# Mutational analysis of a minibinder against YhbY

The target was the ribosome assembly RNA-binding protein YhbY from Lactobacillales: MSKNLSGKQKQFFKKRAHPLKPIVQIGKNGISTEVLEDIDRVLAKRELIKISILQNSDETNETVKEALESIGAIVISQIGRISIVFRVASEPKYRDVSAAYFETFGEGIDHDN

The starting design was a 68-residue helical minibinder: DESEVEALEEEVLKFAKENFGGKFVKVVKRLMKRQKAKSKGNPEEYEAFLRILFKFFIRRAAVLKEAQ

The predicted pose of the binder on its target:
């Protein structure tokens, strides 16, 4: 089933996301094949990122969240036009955030499903 | 060919249901509907999207199996 994070679990990610700047911008063309590939590539090595929806985009927080979930990401929080996004890296050597999560909570983030 | 695109759509949705469940399929169907509309009936553009999405699903399923 979909993951329901506790307040403490969400705060774990939000605290780590706070100093980050958005590294993916969704503009006029919205959620395209190219945007999905870019997000996937970034998430393969950076488990926690911020994504912004530019003012010229017709995408909403809901449509962006759905697209991100479709590629296996978890949307931690959406504040304004910024989404805080997490996905476990494919290669163990890039699993910095997920490893810290496991040390903090004693479980993997995908454990429930 | 539109029939080939429809077959790919069905294959992607079947894979998603078998590996990720019905709630995920609802999300995928909404995304597909929006992307199909954005492609404005260009089946080659929509087919490319479906193939990329399918690659994401296959990779995701493999990651989930590794976690077991």
């Amino acid at each position: 089933m979909s993951k329901n994070l506790s307040g403490k679990q969400k705060q774990f990610f939000k605290k780590r996301a706070h100093p980050l700047k958005p590294i993916v911008q969704i503009g006029k063309n919205g959620i395209s094949t190219e945007v999905l590939e870019d997000i996937d590539r970034v998430l393969a090595k950076r488990e926690l990122i911020k994504i912004s929806i530019l003012q010229n985009s017709d995408e909403t927080n809901e449509t962006v969240k759905e697209a991100l979930e479709s590629i296996g990401a978890i949307v931690i929080s959406q504040i304004g036009r910024i989404s805080i996004v997490f996905r476990v890296a494919s290669e163990p050597k890039y699993r910095d955030v997920s490893a810290a999560y496991f040390e903090t909570f004693g479980e993997g983030i995908d454990h429930d499903n | 060919d539109e029939s080939e695109v429809e077959a790919l759509e069905e294959e992607v949705l079947k894979f998603a249901k078998e590996n990720f469940g019905g709630k995920f399929v609802k999300v995928v169907k909404r995304l597909m509907k929006r992307q199909k509309a954005k492609s404005k009936g260009n089946p080659e553009e929509y087919e490319a999207f479906l193939r990329i999405l399918f690659k994401f699903f296959i990779r995701r399923a493999a990651v989930l199996k590794e976690a077991q």

The site combined nonpolar target residues (L36, A67, I71), hydroxyl side chains (T33, T63, S70) and acids (E37, D40, E59, E66). Binder helix 2 lay along target E59 to S70, while helix 3 covered T33 to D40 and reached I71 and G72.

All structures and binding changes here came from a model's assessment of each interface, not from measurement. Each variant was made from, and compared with, the incumbent, the best design up to that point. Mutations always refer to the binder.

1. F56->Y/R59->K/E66->D was predicted to weaken binding. Binder F56 had rested against target L36, D40 and I71, R59 had formed a salt bridge with target D40, and binder E66 had no stable partner. The variant could not be placed reliably, so its contacts were unknown. A hydroxyl may have suited the partly nonpolar patch poorly.

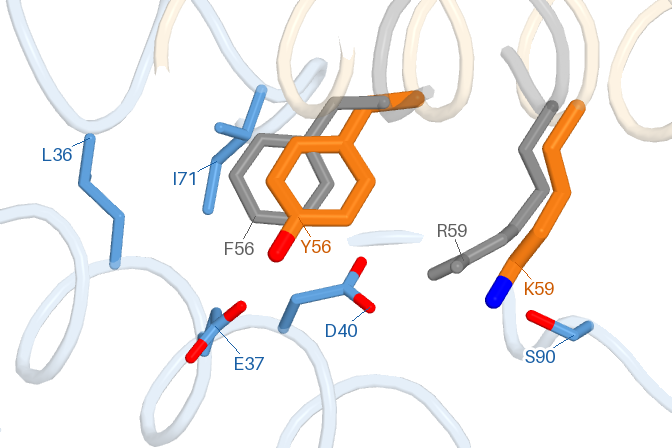
F56->Y/R59->K near target L36, D40 and I71, with old side chains gray, new ones orange and target residues blue. In every panel, a dashed line is a polar contact in that particular model; the text follows the consensus of the predictions, so the two can differ.

2. With V27->I/L31->V/F56->I, predicted binding was much stronger. In helix 2, I27 extended its reach from target E66 to M1 and E69, and V31 exchanged target A67 for E66 and S70. In helix 3, I56 kept target D40 and I71 but left L36. Smaller side chains at 31 and 56 may have let the helices settle closer, though no mutation was isolated. This variant became the incumbent.

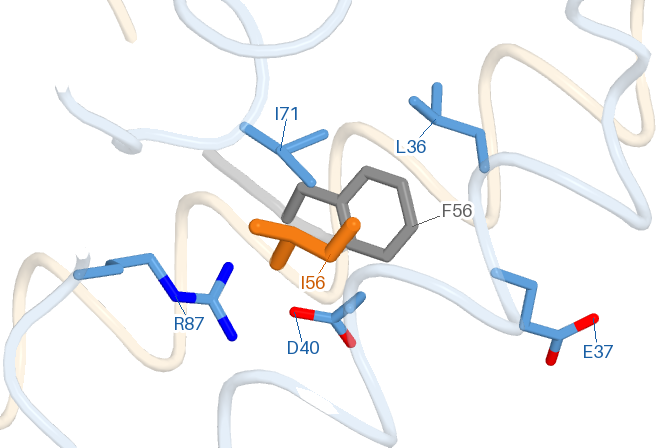
F56->I beside target L36, D40 and I71.

3. L53->V/I56->M was computed to be strongly unfavorable. Binder L53 had grazed target S70 and I71, whereas the shorter valine made no lasting contact. M56 added target L36 to its neighbors, so the contacts hardly explained so large a loss. Shortening 53 may have left a cavity, or flexible methionine may have fitted less snugly than isoleucine.

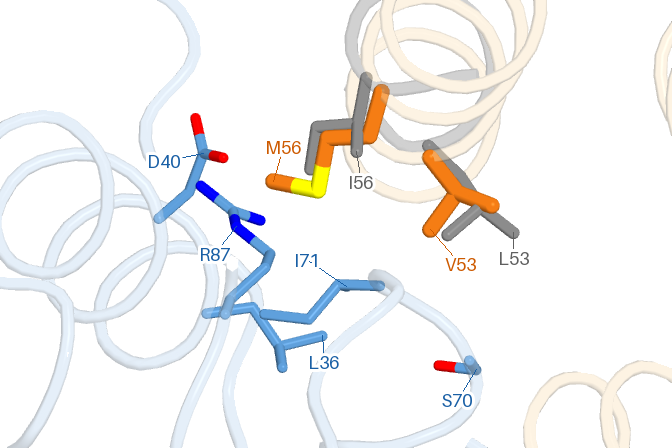
I56->M/L53->V with target L36, D40, S70 and I71.

4. I27->V/R60->H left the modelled interaction essentially unchanged. V27 retained only target E66, losing M1 and E69. H60 added target M1 and R87 and a hydrogen bond to the G72 backbone, while binder R59 lost one to target S90. Gains and losses may have cancelled, and the incumbent stayed.

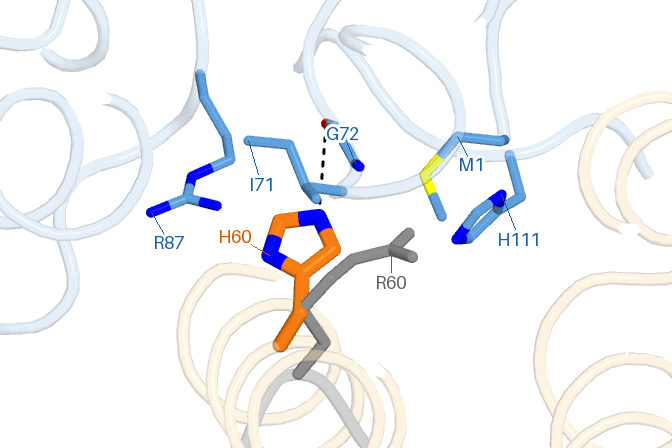
R60->H near target M1, G72 and R87.

5. F24->Y/Q35->N/E45->F was expected to hurt. Binder F24 had lain against target S70, but tyrosine only brushed M1 and E69. N35 remained peripheral, and F45 lost the glutamate's faint contact with target T33. Binder F49 also left target L36, and K38 and R59 lost hydrogen bonds, suggesting a general loosening.

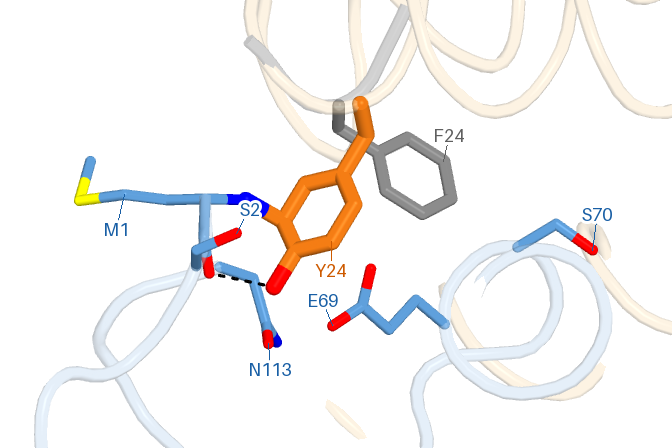
F24->Y with target M1, E69 and S70.

6. The modelled interaction got stronger with I52->A/R59->K. Alanine kept target E37 but released T33, which now formed a hydrogen bond with the binder's F49 backbone, and I56 reached target L36. Lysine preserved the salt bridge to target D40 and, although lacking arginine's bond to S90, no longer crowded the positive R87. Less bulk and less repulsion were both plausible reasons, and both mutations were carried forward.

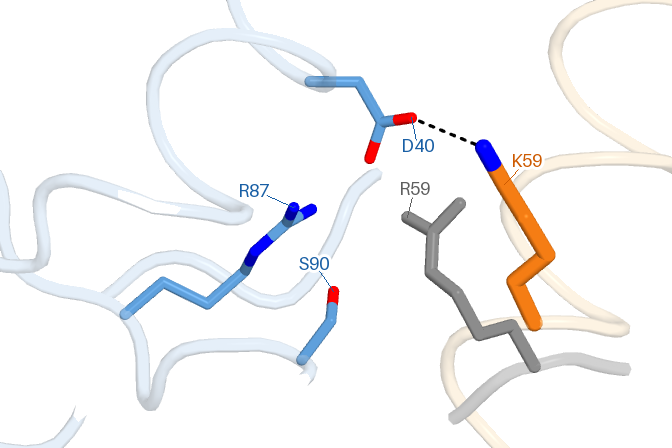
R59->K among target D40, R87 and S90.

7. A48->S/F49->H/Q68->W was computed to be unfavorable. S48, like alanine, scarcely met target T33. H49 still touched target L36 and hydrogen-bonded to T33, and the previously unengaged position 68 reached target S98 and A99. The contacts showed no clear defect, although polar histidine may have covered a leucine less well than phenylalanine had.

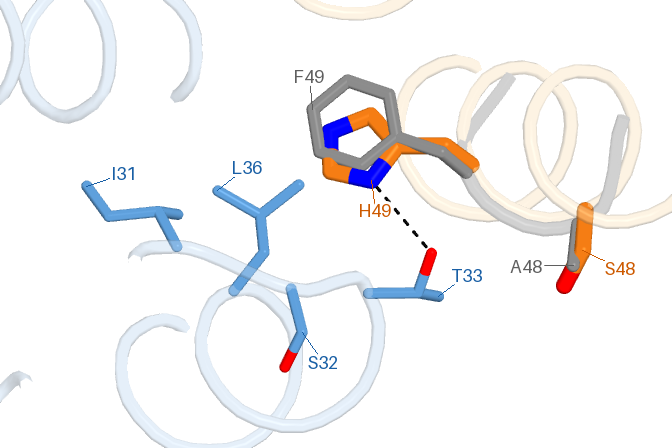
F49->H/A48->S beside target S32, T33 and L36.

8. K23->R/F24->H/F57->N was predicted to strengthen binding. R23 hydrogen-bonded to target S2, where lysine had found no steady partner, and H24 held target S70 while adding M1. N57 replaced a glancing aromatic contact with a hydrogen bond to the target S70 backbone, and binder L53 now rested on target L36. Polar groups apparently suited this edge of the site, and all three entered the incumbent together.

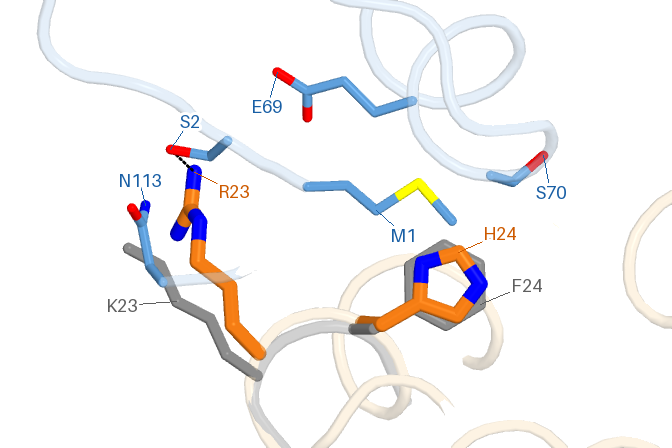
F24->H/K23->R near target M1, S2 and S70.

9. H24->R/R60->Q/L64->K made no appreciable difference to predicted binding. R24 gave up target M1 but bonded to the E69 and S70 backbone and paired with D112. Q60 removed a positive charge beside target R87 but lost the hydrogen bond to the V88 backbone. Position 64 stayed out of contact, and the variant was not kept.

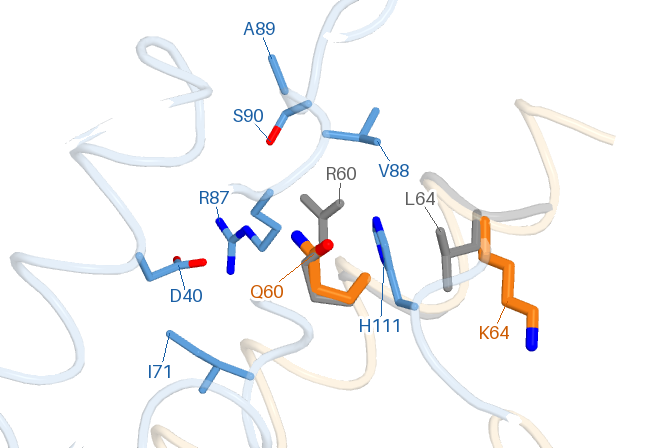
R60->Q/L64->K with target R87, V88 and S90.

10. A52->K/K59->E was computed to be roughly neutral. K52 gained a salt bridge to target E37 and contact with T33, while the new binder E59 turned the salt bridge with target D40 into a like-charge approach. One effect may have offset the other, or neither pairing mattered greatly. The incumbent was retained.

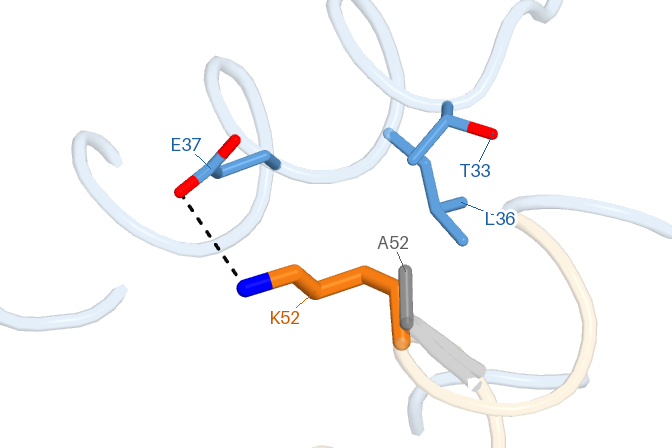
A52->K beside target T33, L36 and E37.

11. Predicted binding was far weaker for V31->E/L53->K/R60->S. Binder V31 had sat against target E66 and S70, L53 against L36 and S70, and R60 against R87 and V88. The model found no dependable arrangement for the variant. Placing charges at two nonpolar packing positions, one beside a target acid, was a likely cause, since burying a charge costs its hydration.

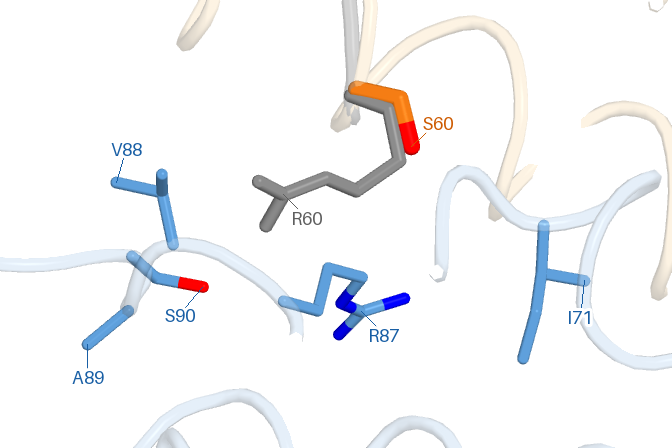
R60->S near target R87 and V88, with the variant laid onto the earlier design's pose.

12. A48->H/R60->L/E66->T was expected neither to help nor to hurt, and was set aside. H48 made fuller contact with target T33, and L60 moved from target R87 and V88 to G72. Threonine gave up the salt bridge that binder E66 had acquired with target R95. Neither original charge appeared essential.

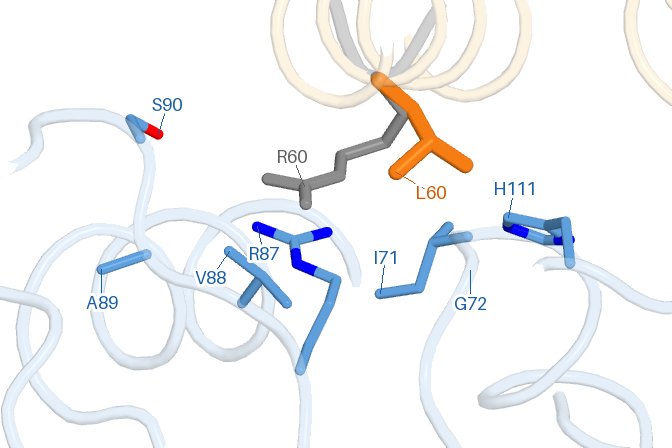
R60->L among target G72, R87 and V88.

13. The modelled interaction got weaker with R34->K/K38->R/L53->W. Binder R34 and K38 had both formed salt bridges with target E59, and neither replacement did, although K34 still touched target T63. W53 hydrogen-bonded to target S70 but left L36. Keeping the charges thus failed to keep the ion pairs, though the bulky tryptophan could equally have been responsible.

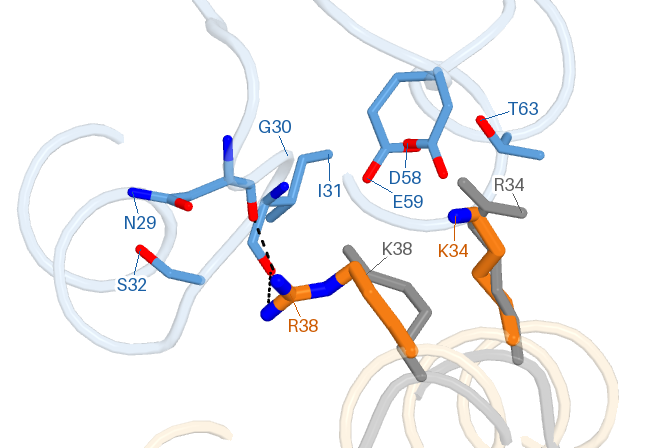
K38->R/R34->K around target I31, E59 and T63.

14. With H24->R/Q35->I, predicted binding stayed about level. R24 again traded target M1 for a bond to the E69 backbone and a salt bridge with D112. I35 lay against target I31, which glutamine had only skimmed. The added contacts brought no net benefit, and the incumbent stood.

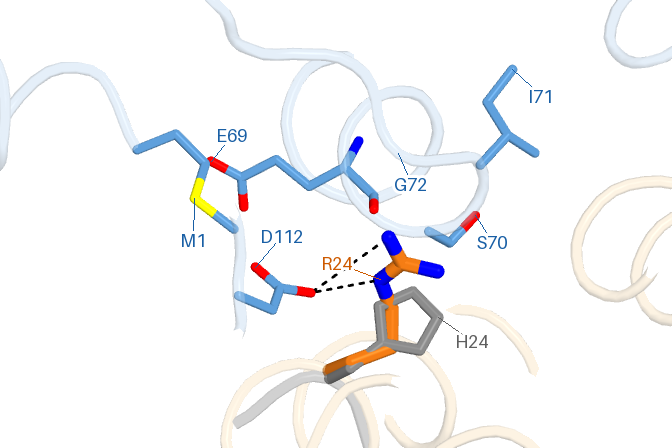
H24->R with target M1, E69, S70 and D112.

15. H24->R/L53->M/R60->Q had little effect on the modelled interaction and was not adopted. R24 behaved as before, and Q60 hydrogen-bonded to target R87 instead of V88. M53 touched target L36 and S70 more lightly than leucine had. Its tolerance, unlike the variants with valine, lysine or tryptophan there, suggested that 53 needed a nonpolar side chain of about leucine's size.

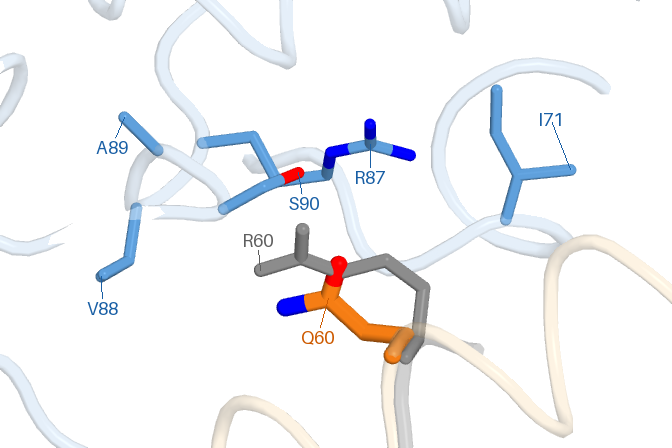
R60->Q beside target R87 and V88.

16. V31->N/N57->Y/R60->E was predicted to weaken binding greatly. N31 left target E66 for A67 and a hydrogen bond to S70, while Y57 kept the bond to the S70 backbone. E60 paired with target R87 but approached the negative D40. Binder L53 lost target L36, and F49 lost S32 and T33. Helix 3 may have been displaced, which the new polar bonds apparently could not offset.

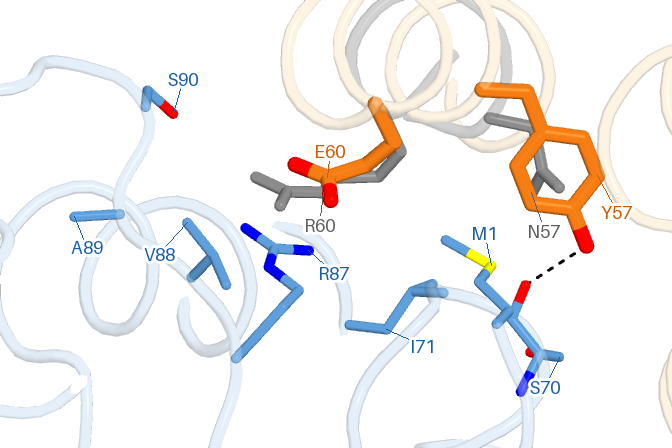
R60->E/N57->Y near target M1, S70 and R87.

17. R30->K/E66->K left predicted binding much as it was. K30 reproduced arginine's packing and salt bridge with target E66, so either cation seemed to serve. Binder K66 lost the salt bridge to target R95, again suggesting that this pair was dispensable. The incumbent remained.

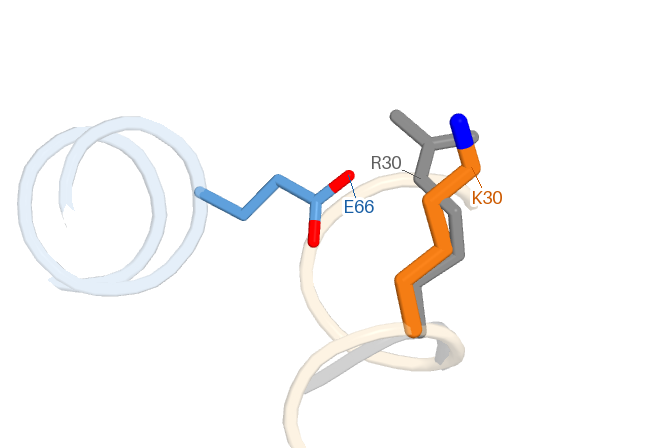
R30->K opposite target E66.

The best design was variant 8, which combined K23->R/F24->H/V27->I/L31->V/I52->A/F56->I/F57->N/R59->K. It had a confidently modelled interface and much stronger predicted binding than the starting design.

Its sequence was: DESEVEALEEEVLKFAKENFGGRHVKIVKRVMKRQKAKSKGNPEEYEAFLRALFKINIKRAAVLKEAQ

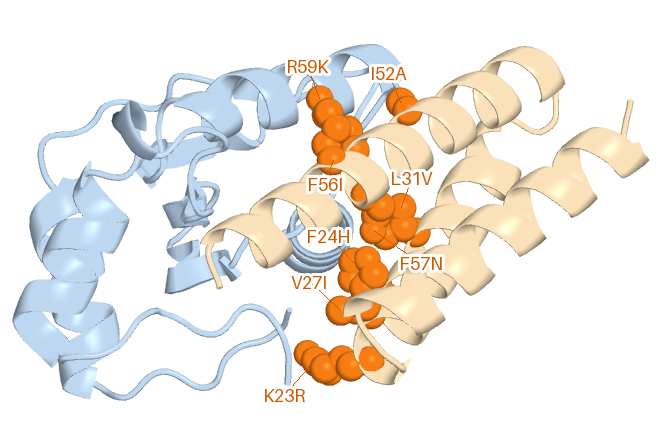
The final complex, with the target pale blue, the binder pale orange and side chains that differ from the start as orange spheres.

Because mutations always came in groups, the preferences at single positions remained inferences. The predictions favored a nonpolar center of modest bulk: binder I27 and V31 against target E66 and S70, F49 and L53 against L36, and I56 against L36 and I71. Around it they favored polar groups, with binder R23 at target S2, H24 or R24 at S70, and N57 at the S70 backbone. Cations faced the target's acids: binder R34 and K38 at E59, arginine or lysine 30 at E66 and, less critically, K59 at D40. Binder position 66 was permissive, 52 accepted alanine or lysine, and 60 tolerated histidine, glutamine or leucine.

The predictions disfavored variants with a polar or charged residue at binder 31, a shortened, bulky or charged residue at 53, tyrosine or methionine at 56, histidine at 49, tyrosine at 24 or 57, or swapped cations at 34 and 38. Extra hydrogen bonds did not rescue variants that had lost packing against target L36.